Q: The target is a Cyanovirin-N domain-containing protein from Penicillium.

Target sequence: MDATENLRIAKSDRDTWLMGDCYNDVTGRWNFDTLLLDSCLGDERGEFAWGGSEFTEDAYNIRFNAHEGASDQPILRAELRDSAGRFHEKDKNLSERIKNTTERAQQSERGPNGHYDYLTAILLLHRIKG

Starting minibinder: MESKLEIIIKILQLIIRVLQFIILKLNRMRRRIEEKGKGKKGKKKVKKIEKMIDAILRMILKLKKSLLFYEKQKQQQQ

A: All structures and binding outcomes here are computational predictions, and none has been measured.

Q: The first step makes L61Q and L67M in the binder. Leu61 rests against target Trp17 and Thr34, while Leu67 has no steady contact. What happens?

A: The pair is computed to be strongly unfavorable, with no reliable pose. Polar glutamine may suit the tryptophan surface poorly, though neither substitution is isolated. The start remains the reference, the best design so far, on which each step builds.

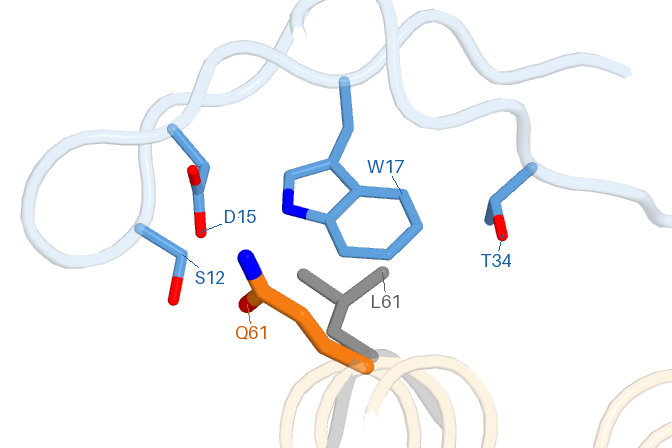
L61Q is overlaid on the reference pose near target Trp17 and Thr34, with the old side chain gray, the new one orange and target residues blue. Only one of the repeated predictions is pictured each time, with dashes for its possible hydrogen bonds; a bond that most other predictions lack is treated as absent in the text.

Q: What about L61Q with N27A and R31K? Binder Asn27 has no stable partner, and Arg31 grazes target Asn6 and Asp21.

A: This underperforms badly in silico and cannot be placed confidently. Both steps share L61Q, which suggests that position 61 needs a nonpolar side chain.

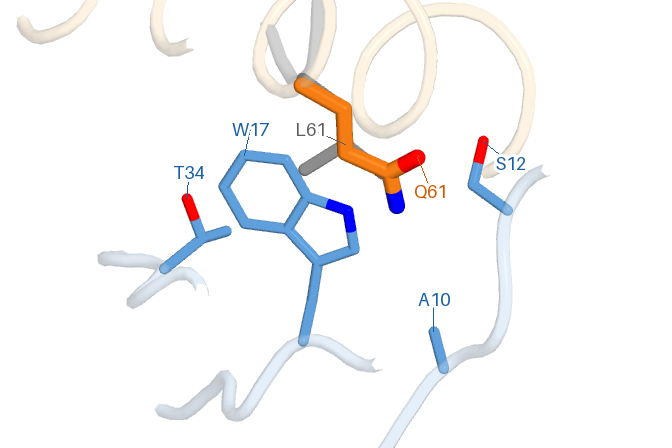
L61Q is overlaid on the reference pose beside target Ala10, Ser12, Trp17 and Thr34.

Q: Next come L61M and K65R. Binder Lys65 forms a salt bridge with target Asp15 and touches Leu36.

A: The result is computed to be neutral, so the reference stays. Met61 contacts target Trp17, while Arg65 keeps the bridge, meets Trp17 and hydrogen-bonds to the target's Ser12 backbone. Binder Gln20 loses its hydrogen bond to target Asp33, so gains and losses may cancel.

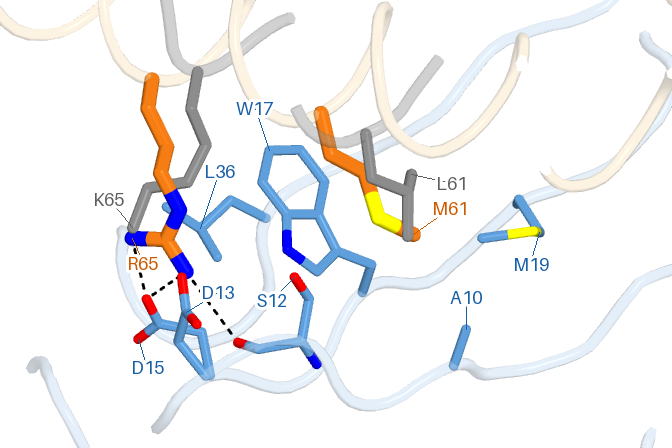
K65R and L61M appear with target Ser12, Asp15 and Trp17.

Q: And Q20L with K65Y? Binder Gln20 lies against target Phe32 as well as bonding to Asp33.

A: They are expected to hurt greatly, and no dependable pose emerges. Leucine's side chain cannot hydrogen-bond and tyrosine has no positive charge, so links to two target aspartates are probably lost.

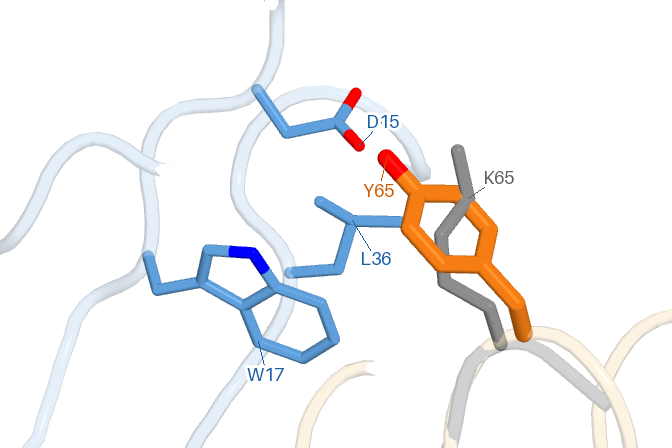
K65Y is superimposed on the reference pose near target Asp15, Trp17 and Leu36.

Q: Suppose K65R returns with R31F, replacing the arginine that brushes target Asn6 and Asp21?

A: That is computed to be highly unfavorable, leaving the placement uncertain. Since K65R is tolerated alongside L61M, suspicion falls on putting a hydrophobic ring beside polar target residues.

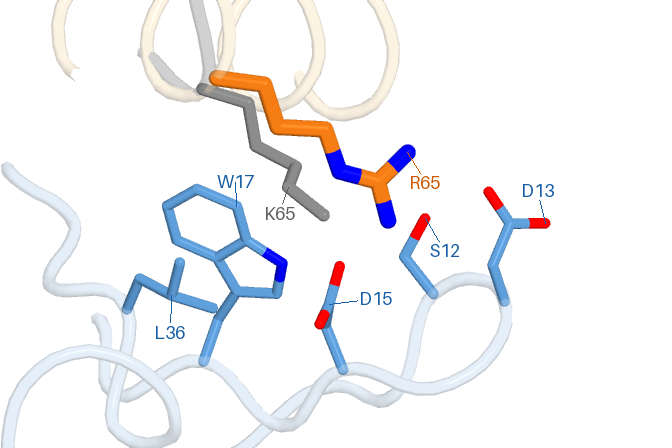
K65R is overlaid on the reference pose near target Ser12, Asp15 and Trp17.

Q: How do L24I and L61I fare? Binder Leu24 sits against target Trp30, and Leu61 against target Trp17 and Thr34.

A: They underperform in silico, without a trustworthy pose. Isoleucine is also hydrophobic but branches nearer the backbone, which may disturb the packing or the helix at either site.

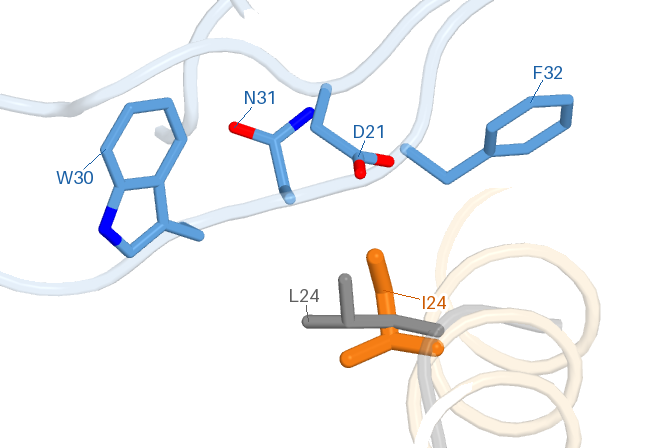
L24I is laid onto the reference pose beside target Trp30, Asn31 and Phe32.

Q: K47A and I60V both lie in the binder's second helix. Lys47 has no steady contact, and Ile60 skims target Phe32 and Thr34.

A: This pair is computed to be favorable and is carried forward as the new reference. Neither new residue touches the target consistently. Binder Gln20 loses its bond to target Asp33, and Lys65 its contact with target Leu36, so the contacts do not explain the gain.

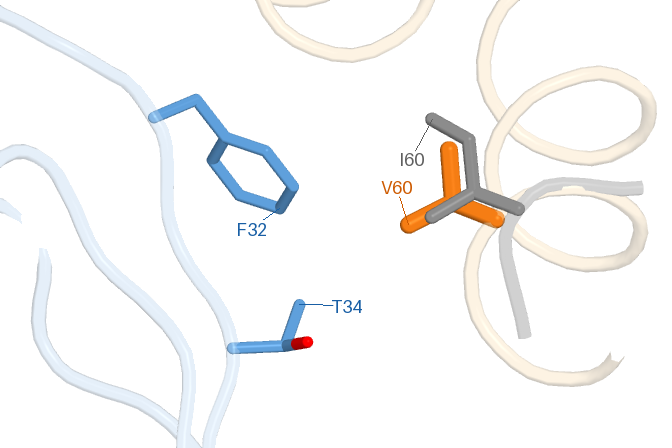
I60V is shown with target Phe32 and Thr34.

Q: What of L5I, R17L and Q73K, all at positions without lasting target contact?

A: Together they are expected to hurt. The binder shifts, but the new residues find no steady partners either, leaving the cause unclear.

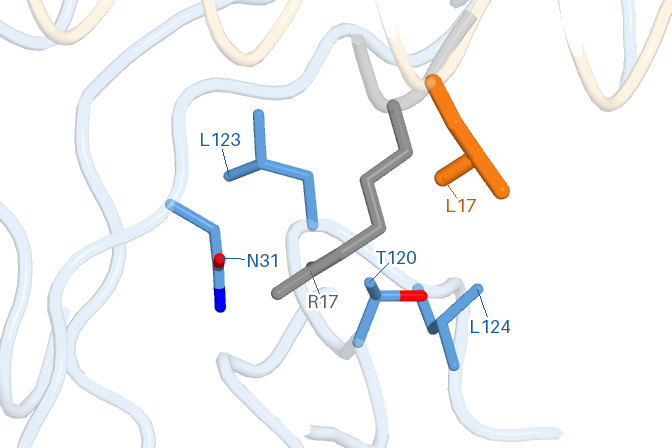
R17L appears near target Asn31, Thr120, Leu123 and Leu124.

Q: Now K10Q, L24E and L67I. Of these binder positions, only Leu24 engages the target, at Asp21 and Trp30 in the current reference.

A: The variant underperforms severely in silico and has no reliable pose. A plausible cause is that glutamate gives up hydrophobic packing and brings negative charge near target Asp21.

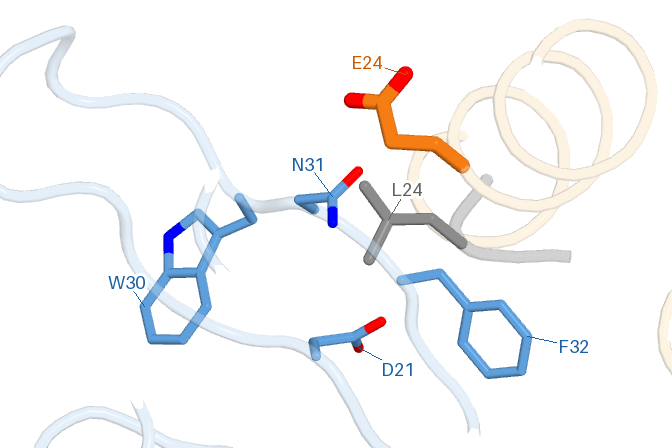
L24E is shown with target Asp21, Trp30, Asn31 and Phe32.

Q: What about I23P, K65L and L68V? Binder Ile23 touches target Phe32, Lys65 meets target Asp15 and Trp17, and Leu68 contacts target Leu36.

A: They are computed to be very unfavorable, with no convincing placement. Proline could distort the first helix, leucine cannot form the salt bridge, and valine has less reach. Any of these might contribute.

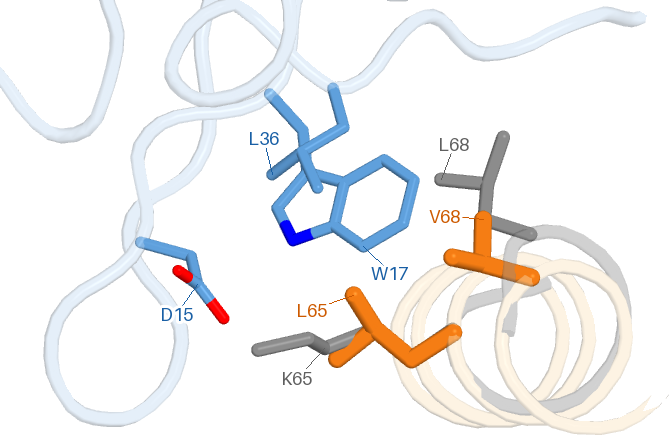
K65L and L68V are overlaid on the reference pose by target Asp15, Trp17 and Leu36.

Q: And Q13V with R17L, where neither original residue holds a target contact?

A: They are expected to make little difference and are not kept. The pose moves, and both positions still lack steady partners, which may be why they tolerate losing polarity.

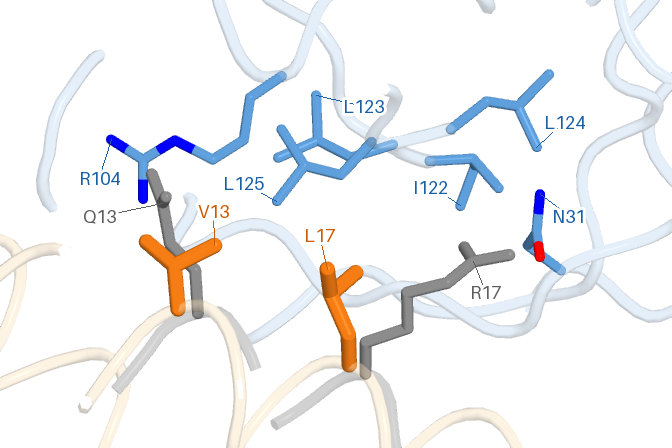
R17L and Q13V appear with target Asn31, Arg104, Leu123 and Leu124.

Q: Next are R28K, L57E and L61I. Binder Arg28 grazes target Trp30, Leu57 covers target Met19 and Phe32, and Leu61 still meets target Trp17 and Thr34.

A: The set underperforms in silico. In a shifted pose, Glu57 forms a salt bridge with target Arg8 and keeps Phe32, while Ile61 adds target Met19. However, binder Gln20 leaves target Phe32, and binder Lys64 loses a hydrogen bond to target Thr34. The new contacts apparently do not repay these losses.

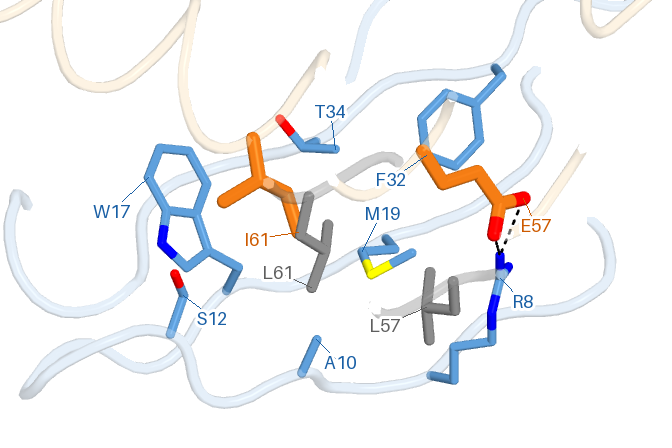
L61I and L57E are shown among target Arg8, Trp17, Met19 and Phe32.

Q: How about M1S, E2L and L61F? The binder's first two residues have no steady contacts, and Leu61 lies on target Trp17 and Thr34.

A: This greatly outperforms the reference in silico and replaces it. Phe61 keeps both partners and adds target Ala10, Ser12 and Met19. As the pose shifts, binder Gln20 gains hydrogen bonds to target Asp33 and Thr34, and binder Leu24 reaches target Phe32. The broad ring probably covers these strands better, although the three substitutions are not separated.

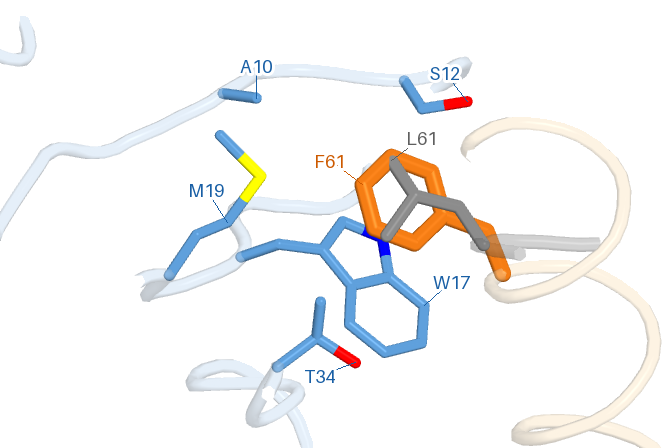
L61F is shown among target Ala10, Ser12, Trp17, Met19 and Thr34.

Q: What follows from Q13W and L24K? Binder Gln13 has no regular partner, and Leu24 now rests on target Asn31 and Phe32.

A: They are expected to hurt substantially, and the pose becomes uncertain. Together with the L24E step, this suggests that position 24 accepts neither charge, though both come with other substitutions.

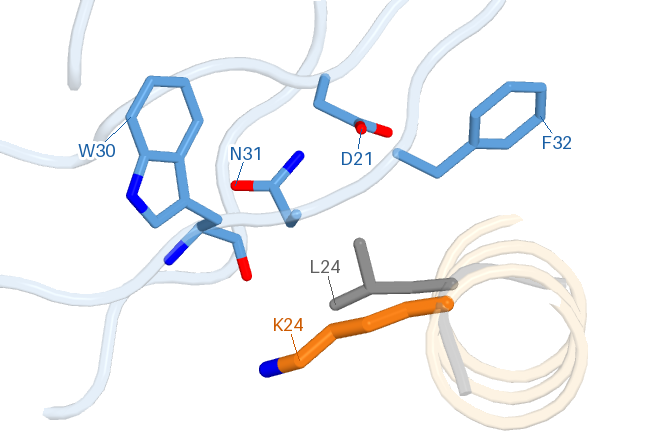
L24K is superimposed on the reference pose near target Trp30, Asn31 and Phe32.

Q: And Q13T with I23V, which shortens the side chain lying against target Phe32?

A: The pair is computed to be unfavorable. Thr13 makes no steady contact, and Val23 still touches target Phe32, perhaps less snugly with one carbon fewer.

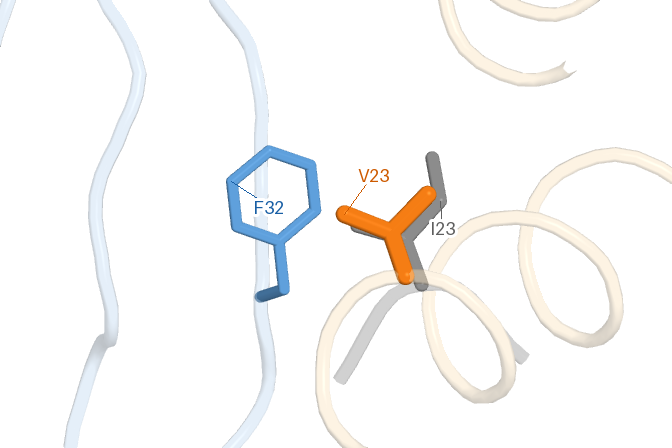
I23V appears beside target Phe32.

Q: Now Q13N, R31N and F61W. Binder Arg31 brushes target Asn6 and Asp21, while Phe61 spans the patch around target Trp17 and Met19.

A: This underperforms by a wide margin in silico. The binder sits differently, with Trp61 against target Trp17, Leu36 and Ser39, Asn13 grazing target Arg104, and Asn31 unengaged. Tryptophan may be too bulky for the space that phenylalanine fills.

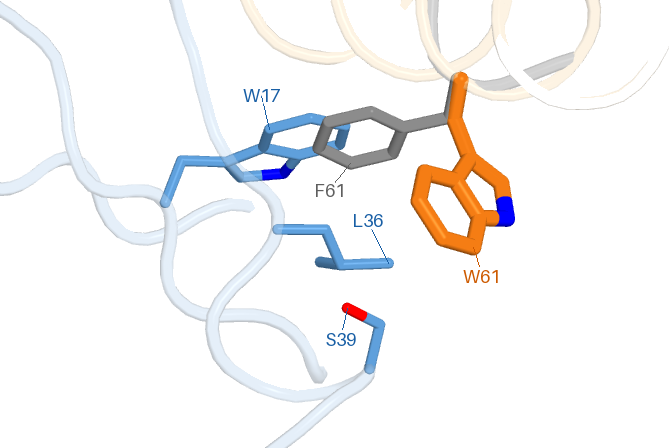
F61W is shown near target Trp17, Leu36 and Ser39, with the old binder laid onto the new pose.

Q: What about L57K, F61Y and L68K? Flanking Phe61, binder Leu57 contacts target Met19 and Phe32, and Leu68 contacts target Leu36.

A: They are computed to be strongly unfavorable, with no dependable pose. Two charges and a hydroxyl probably suit these largely nonpolar surfaces poorly, but tyrosine cannot be judged separately.

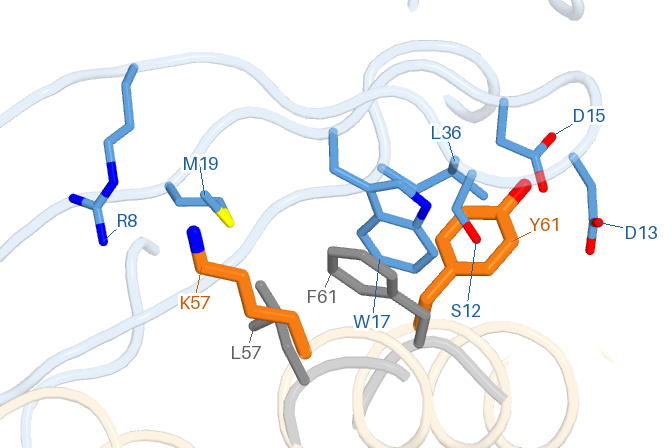
F61Y and L57K are overlaid on the reference pose near target Arg8, Trp17 and Met19.

Q: How do N27H, K64I and K65R fare? Binder Asn27 skims target Arg8. Both lysines touch target Trp17, with Lys64 bonding to target Asp33 and Thr34, and Lys65 to target Asp15.

A: They are expected to hurt greatly, and no clear placement results. Isoleucine cannot supply the salt bridge or hydrogen bonds of Lys64, a likely but unisolated cause.

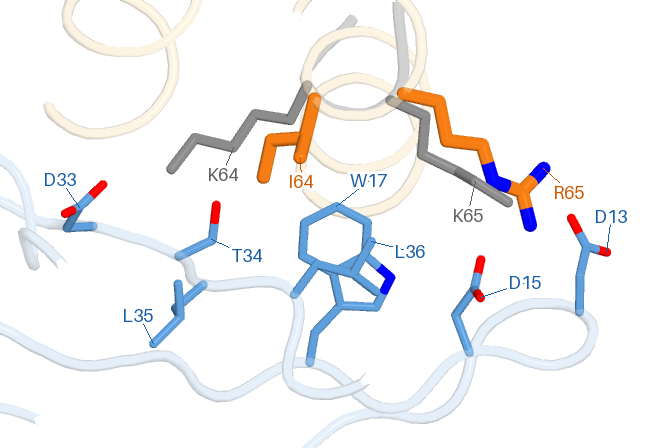
K64I and K65R are laid onto the reference pose beside target Asp15, Trp17, Asp33 and Thr34.

Q: And I23V with L24Q? Both original residues lean on target Phe32, and Leu24 also on target Asn31.

A: The pair underperforms in silico. Those contacts persist, and Gln24 hydrogen-bonds to the backbone of target Phe32. But the pose shifts, binder Gln20 loses its links to target Phe32 and Asp33, and binder Arg28 nears the like-charged target Arg29. These costs may outweigh the new bonding.

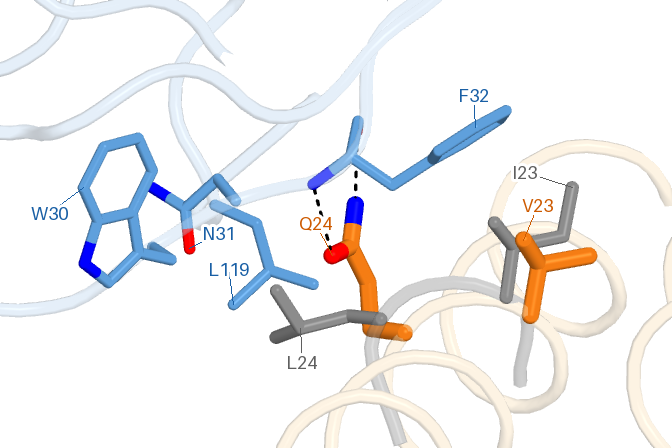
L24Q and I23V appear near target Trp30, Asn31 and Phe32, with the old binder laid onto the new pose.

Q: Which design comes out best overall?

A: The one carrying M1S, E2L, K47A, I60V and L61F. It far outperforms the start in silico, and its interface is predicted with confidence.

Final sequence: SLSKLEIIIKILQLIIRVLQFIILKLNRMRRRIEEKGKGKKGKKKVAKIEKMIDAILRMVFKLKKSLLFYEKQKQQQQ

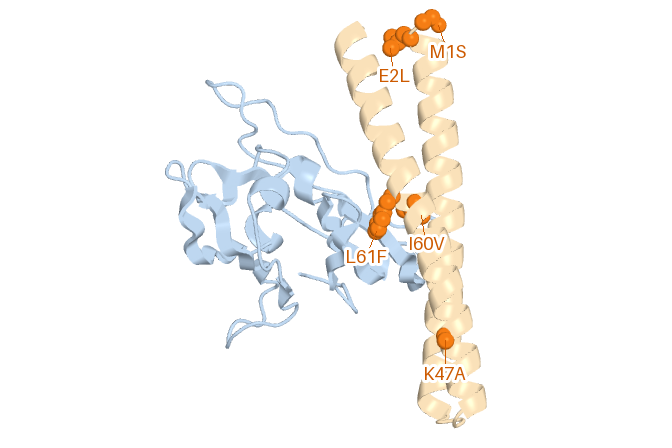
The whole final complex shows the target in pale blue and the binder in pale orange, with side chains that differ from the start as orange spheres.

Q: What does this target want from a binder?

A: The predictions favor hydrophobic coverage of its strands, supported by polar anchors. On the binder's second helix, that means phenylalanine at 61 over the patch around target Trp17, Leu57 against target Met19 and Phe32, and Leu68 against target Leu36. On the first helix, Ile23 and Leu24 cover target Phe32.

The favored anchors are binder Gln20 and Lys64, both bonding to target Asp33 and Thr34, and a positive side chain at 65 facing target Asp15.

The predictions disfavor designs that remove those anchors, put charge at 24, 57 or 68, place valine or proline at 23, or give 61 a more polar or bulkier side chain than phenylalanine. Because the substitutions come in groups, each preference is an inference.